The target was the carrier domain of the nonribosomal peptide synthetase easA from Emericella nidulans.

Target sequence: TNNEVVEKDIREICAEVLRRPVGKIKLDKSFIAQGGDSLLAIKLMARCGEAGYTITINDMLQATSIRELCQSVKLAE

Starting binder sequence: SHEEAIETLRSLLEREPDLPEDEREIAEALISLFENGYVNPISEEELQFLKEAYERFLSSKENEEAHEFIKEIFEEILNFFEKNLGFKFRLNQ

Computed backbone of the complex, before any changes:
């Protein structure tokens, strides 16, 4: 899966978790910086897992932006 | 064992058909994190992240029955990870 597909999918999931329009989700900012918190991050990880993207707590801690988070994502399977 | 704990948690979740969608989503996420943590040992920083999520969950309590179920799942997972780091975290001893 190329980076553009991953970014689109995860951006959409972020929008769902944060309850914001997808256009308001900035790829150059972290999930936390955009209104997320550790509990919402758990929901993000779960939904990404359902879509086939494995995100760990360490990935969330290390990523400085959604774009960086997408680069660390591992495909399930 | 870790595998037995996961099966127990998933069995409990399947027997709770009345969970609100939001609470079920949290439970599923916690079980997935517990499963992945066994494969990828958790760090102290990651444990603190999970404890913060637990504290936020407790602060948001509006649904007492579903909330108590999710609280038990959180506590089991935290206790397991704290044993791997040499700490104990228990709310209902």
């Amino acid at each position: 899966t190329n980076n553009e597909v991953v970014e689109k999918d995860i951006r959409e999931i972020c929008a769902e978790v944060l309850r914001r329009p997808v256009g308001k989700i900035k790829l150059d900012k972290s999930f936390i910086a955009q209104g997320g918190d550790s509990l919402l991050a758990i929901k993000l990880m779960a939904r990404c897992g359902e879509a086939g993207y494995t995100i760990t707590i360490n990935d969330m801690l290390q990523a400085t932006s959604i774009r960086e988070l997408c680069q660390s994502v591992k495909l399930a399977e | 064992s870790h595998e037995e704990a996961i099966e127990t948690l998933r069995s409990l979740l399947e027997r709770e058909p009345d969970l609100p969608e939001d609470e079920r989503e949290i439970a599923e996420a916690l079980i997935s994190l517990f499963e992945n943590g066994y494969v990828n040992p958790i760090s102290e920083e990651e444990l603190q992240f999970l404890k913060e999520a637990y504290e936020r969950f407790l602060s948001s309590k509006e649904n007492e029955e579903a909330h108590e179920f999710i609280k038990e799942i959180f506590e089991e997972i935290l206790n397991f990870f704290e044993k791997n780091l040499g700490f104990k975290f228990r709310l209902n001893q």

Every structure and every change in binding described here was computed, not measured.

We began by swapping the binder's Glu28 to Asn, in helix 2, where the glutamate lay near the like charge of the target's Glu50. Predicted binding was on par with the starting design, which remained the incumbent. Asn28 made no steady contact, so the repulsion it removed had probably mattered little.

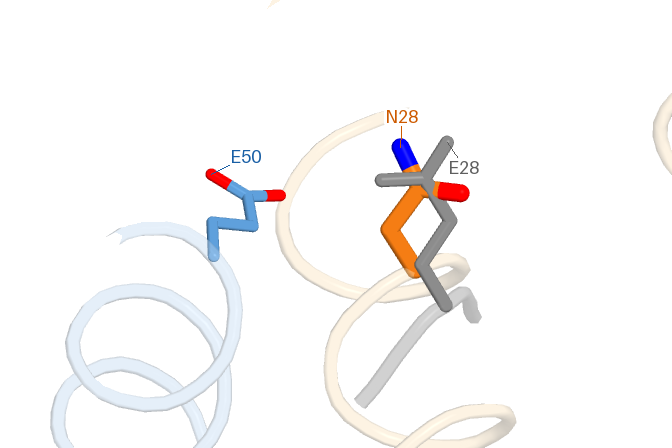
Glu28 to Asn near the target's Glu50, with the old side chain gray, the new one orange and target residues blue. Here and below, any dashes link polar atoms that lie close in one sampled model; only those that persist from model to model count as bonds in the text.

Nearby we swapped Glu25 to Asp, shortening a side chain that lay against the target's Arg47 and formed a salt bridge with it. Predicted affinity increased, and this variant became the incumbent. Asp25 kept the bridge, though it lost the packing and sat near the target's Glu50. Perhaps the shorter chain gave up less freedom in pairing.

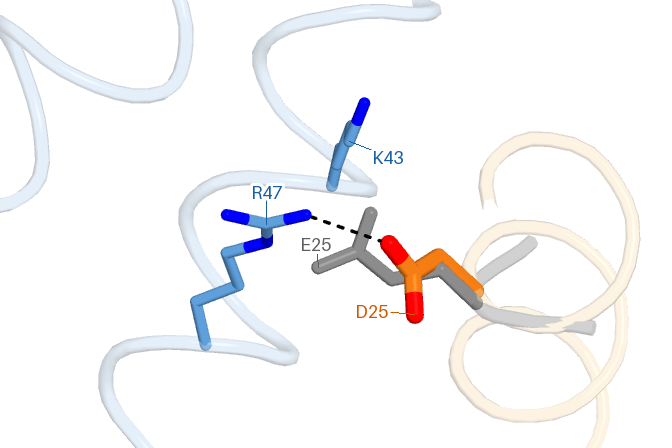
Glu25 to Asp, with the target's Lys43 and Arg47.

In helix 3 we swapped Glu52 to Asp, where the glutamate only grazed the target's Ser38. This was predicted to help binding, and we kept it. Asp52 settled against Ser38 and hydrogen-bonded to it, suggesting that the shorter reach placed the carboxylate better.

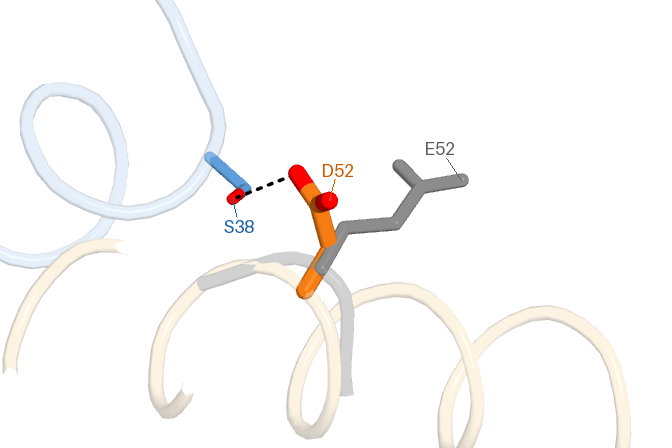
Glu52 to Asp, with the target's Ser38.

The next variant combined Glu21 to Asp, Ile26 to Ala and Phe74 to Tyr. Glu21 had no steady contact, Ile26 rested on the target's Lys43, and Phe74, in helix 4, brushed its Leu39. The modelled interface bound far worse, and the incumbent stayed. No reliable pose emerged, and the three effects could not be separated.

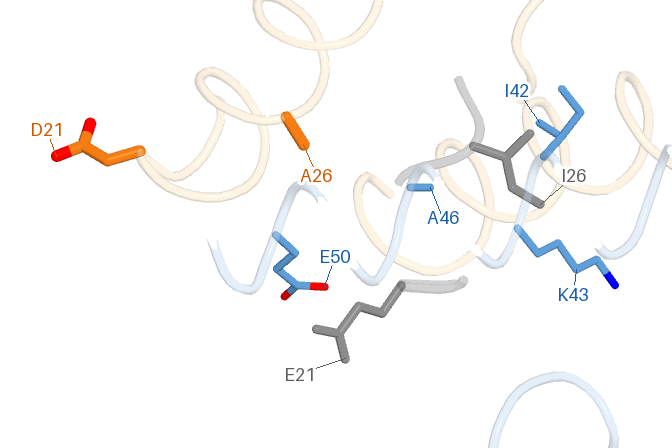
Ile26 to Ala and Glu21 to Asp, laid onto the earlier pose, with the target's Ile42, Lys43, Ala46 and Glu50.

We then swapped Ile26 to Thr alone, again changing the residue against the target's Lys43. Relative to the incumbent, this was predicted to strongly disfavor the complex, and we dropped it. The binder could not be placed with confidence. Threonine is smaller and more polar, and probably covered the lysine's carbon chain poorly.

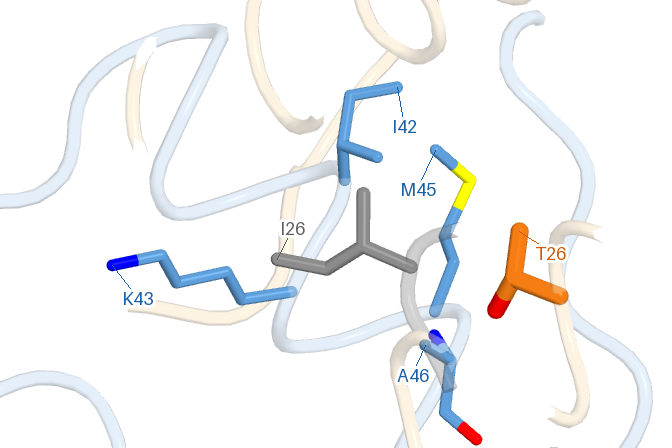
Ile26 to Thr, laid onto the earlier pose, with the target's Ile42, Lys43, Met45 and Ala46.

Swapping Tyr38 to Phe removed a hydroxyl from a helix 2 residue with no steady target contact. Predicted binding was weaker than the incumbent's, so the tyrosine stayed. Phe38 made no lasting contact either, while the binder's Phe49 picked up the target's Met45. These contacts did not explain the loss.

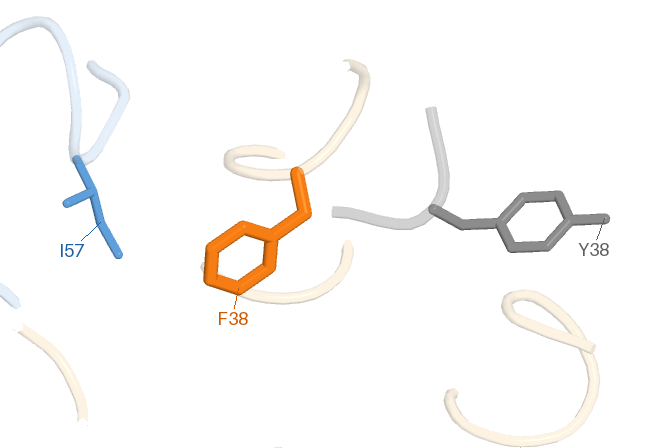
Tyr38 to Phe, with the old binder laid onto the new pose and the target's Ile57.

Next came Asp22 to Gln, Asp25 to Gln and Ala53 to Thr together. Asp22, in helix 2, lay against the target's Lys43 and formed salt bridges with it and Arg47, while Asp25 sat near its Glu50. Ala53, in helix 3, nestled against its Ser38 with a backbone hydrogen bond. Predicted affinity fell sharply, and we discarded the variant. Its pose was uncertain, and either lost charge or crowding at Ser38 could have contributed.

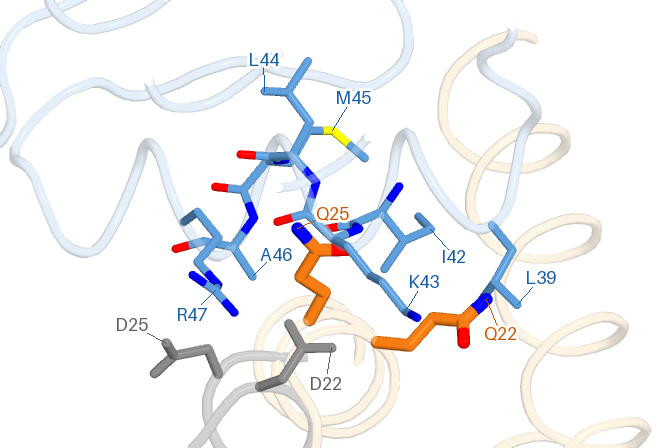
Asp22 to Gln and Asp25 to Gln, laid onto the earlier pose, with target residues including Lys43 and Arg47.

Another variant joined Glu21 to Asp, Phe49 to Ile and Leu50 to Phe. Glu21 had no steady partner. In helix 3, Phe49 touched the target's Ser38, Ala41, Ile57 and Leu61, and Leu50 touched its Ile57. The combination was predicted to hinder binding severely and was set aside. With no dependable pose, we could only suspect that the reshaped side chains fitted this largely nonpolar patch badly.

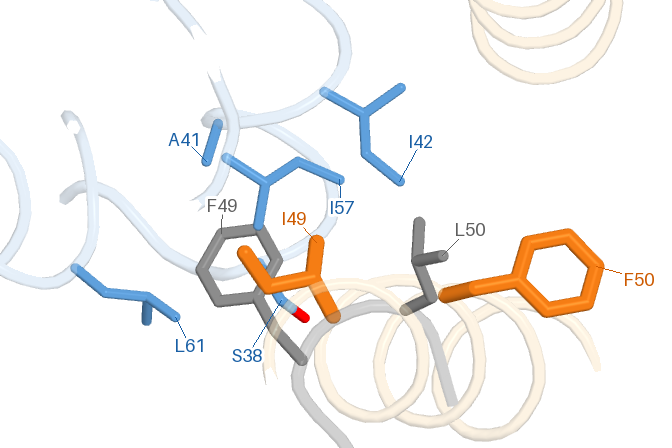
Phe49 to Ile and Leu50 to Phe, with the target's Ser38, Ala41, Ile42, Ile57 and Leu61.

We swapped Glu46 to Met in helix 3, where the glutamate leaned on the target's Ile57 and hydrogen-bonded to the backbone of its Asn58. The modelled interface bound far worse, so Glu46 stayed. No convincing pose was found, possibly because methionine could not replace that hydrogen bond.

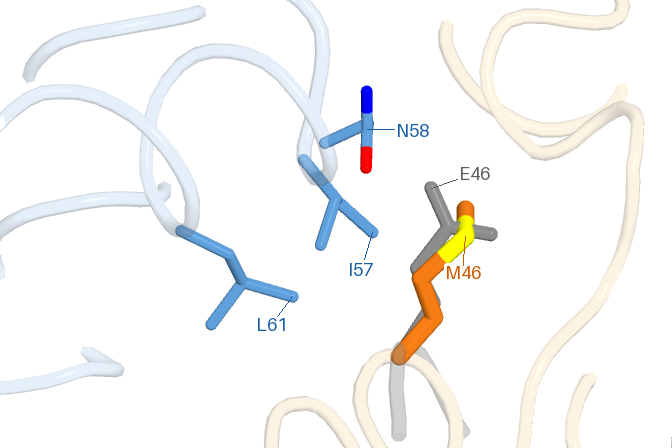
Glu46 to Met, with the target's Ile57, Asn58 and Leu61.

Swapping Glu46 to Gln put a neutral amide in place of the same carboxylate. This was predicted to strongly disfavor the complex, and the incumbent held. The pose was again unresolved. Glutamine has a similar shape and can hydrogen-bond, so the charge itself seemed important.

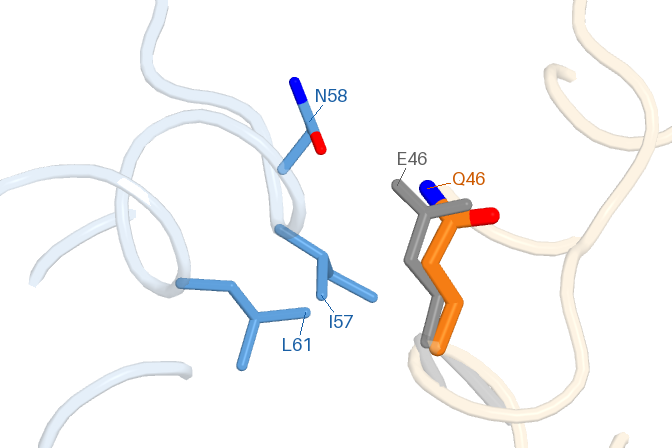
Glu46 to Gln, with the target's Ile57, Asn58 and Leu61.

Swapping Glu46 to Leu offered the target's Ile57 a branched nonpolar neighbor instead. Predicted binding was much weaker than the incumbent's, and we rejected it. This variant also lacked a trustworthy pose. All three replacements fitted the idea that a charged acceptor was needed at the Asn58 backbone.

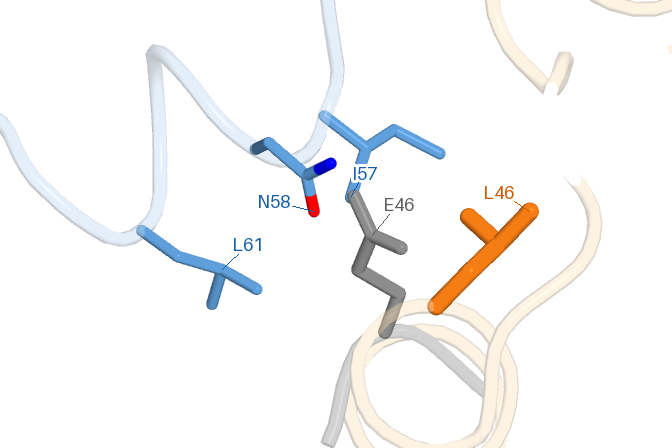
Glu46 to Leu, with the target's Ile57, Asn58 and Leu61.

Back in helix 2 we swapped Leu33 to Ile, where the leucine touched the target's Ile57. Predicted affinity rose, giving us a new incumbent. Ile33 reached both Met45 and Ile57, and the binder's Ala29 gained contact with the target's Ile42. The different branching probably let the helix sit more snugly.

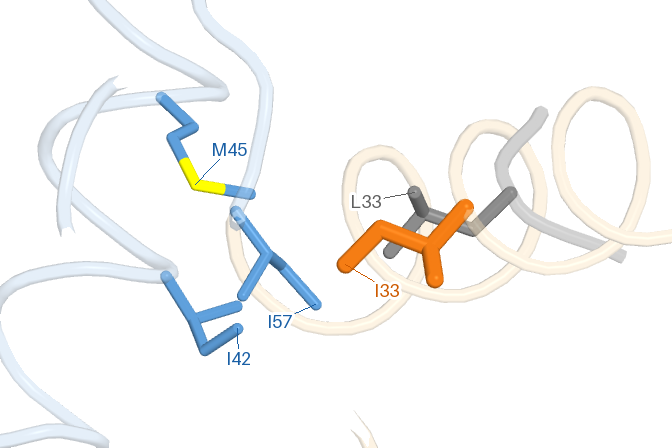
Leu33 to Ile, with the target's Ile42, Met45 and Ile57.

One turn away we swapped Ala29 to Leu, enlarging a residue that sat against the target's Ile42 and Ala46. This was predicted to hinder binding greatly, so we kept alanine. Leu29 touched Ile42 and Met45, and Phe49 also reached Met45. However, Ile26 lost the target's Leu39 and Lys43, and Glu46 lost its hydrogen bond. The extra bulk apparently pushed the binder out of position.

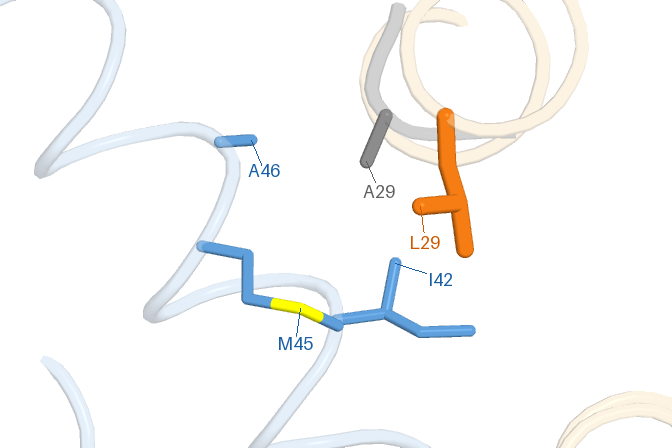
Ala29 to Leu, with the target's Ile42, Met45 and Ala46.

We then combined Leu13 to Val in helix 1 with Glu21 to Arg and Phe34 to Leu in helix 2. Only Glu21 touched the target, glancing off Arg47. The modelled interface bound better, and all three swaps entered the incumbent. Arg21 lay along Arg47, despite their like charges, and formed a salt bridge with the target's Glu50. That bridge was a plausible contributor, but Val13 and Leu34, though without steady contacts, could have acted through the fold.

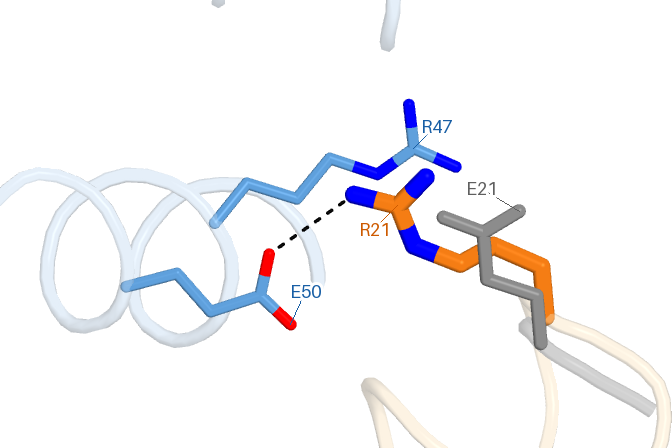
Glu21 to Arg, with the target's Arg47 and Glu50.

On this background we revisited Ile26 to Thr, with the isoleucine now resting on the target's Leu39 and Lys43. The swap was predicted to disfavor the complex, and isoleucine stayed. Thr26 only skimmed both residues, while Asp25 moved against the target's Lys43 and Arg47. The loss was milder than before, but again suggested a need for nonpolar bulk.

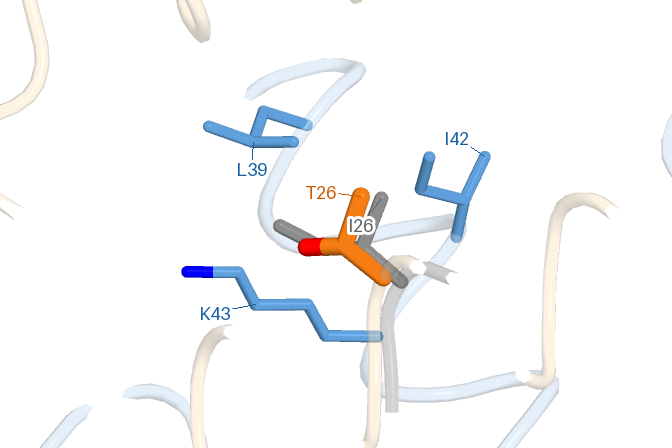
Ile26 to Thr, with the target's Leu39, Ile42 and Lys43.

Another variant carried Phe57 to His and Ser59 to Ala in helix 3, plus Lys88 to Thr in a loop. Only Phe57 had a steady contact, with the target's Leu39. Predicted binding was far weaker than the incumbent's, and none was kept. No credible pose appeared. A polar ring may have suited Leu39 poorly, but that swap was not isolated.

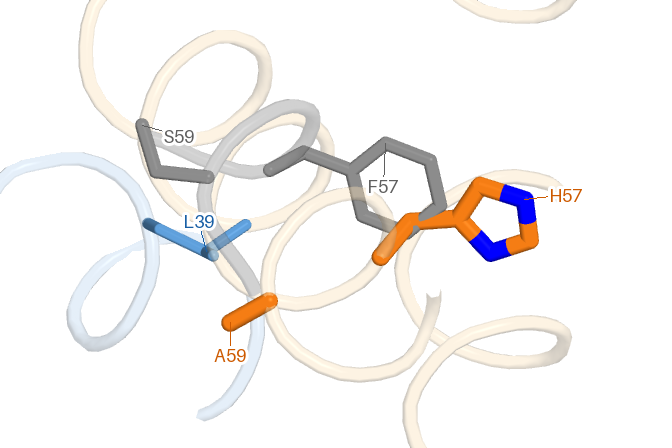
Phe57 to His and Ser59 to Ala, laid onto the earlier pose, with the target's Leu39.

We swapped Glu45 to Lys in helix 3, reversing the charge of a residue lying on the target's Leu61. Predicted affinity was maintained, and the incumbent stood. Lys45 only brushed Leu61, so neither the charge nor close contact seemed to matter much there.

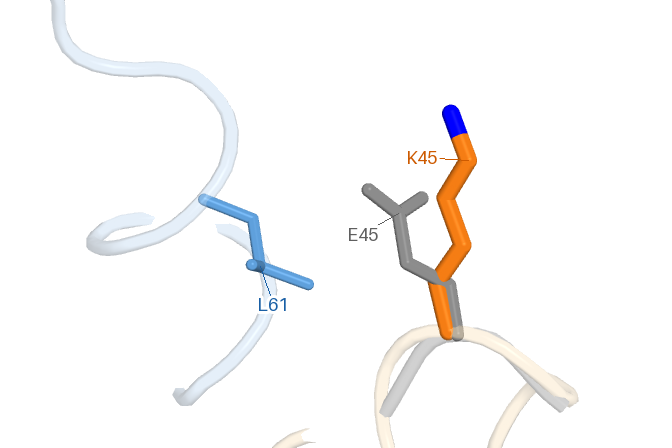
Glu45 to Lys, with the target's Leu61.

The best design therefore carried Leu13 to Val, Glu21 to Arg, Glu25 to Asp, Leu33 to Ile, Phe34 to Leu and Glu52 to Asp. It was predicted to bind far better than the start, with a confidently modelled interface.

Final binder sequence: SHEEAIETLRSLVEREPDLPRDERDIAEALISILENGYVNPISEEELQFLKDAYERFLSSKENEEAHEFIKEIFEEILNFFEKNLGFKFRLNQ

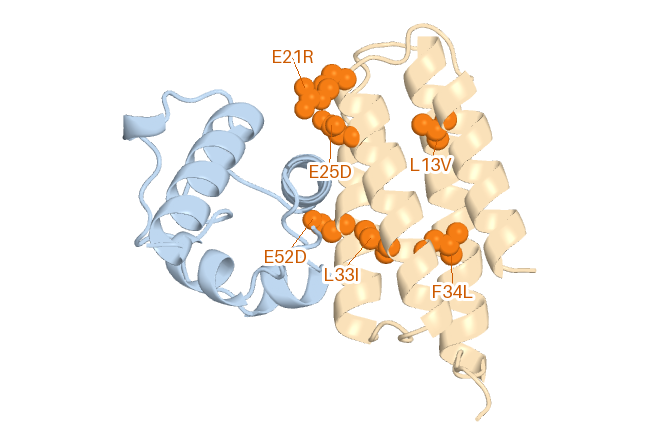
The final complex, with the target pale blue, the binder pale orange and side chains that differ from the start as orange spheres.

For this target, the predictions favored close nonpolar packing from binder helices 2 and 3: Ile26 against the target's Leu39 and Lys43, a small Ala29 against its Ile42 and Ala46, and Ile33 against its Ile57. The binder's Phe49, Leu50, Ala53 and Phe57 completed that surface, though they were only changed in groups.

Around it, the predictions favored a carboxylate at binder position 46 for the target's Asn58 backbone, and short acids at 25 and 52 for its Arg47 and Ser38. The best design also paired Asp22 with the target's Arg19, Lys43 and Arg47, Arg21 with its Glu50, and Arg56 with its Asp37, though none of these was tested alone. Binder positions 28 and 45 tolerated the swaps tried. The changes to avoid, on these predictions, were a smaller or more polar residue at 26, bulk at 29, a neutral side chain at 46 and removal of the Tyr38 hydroxyl.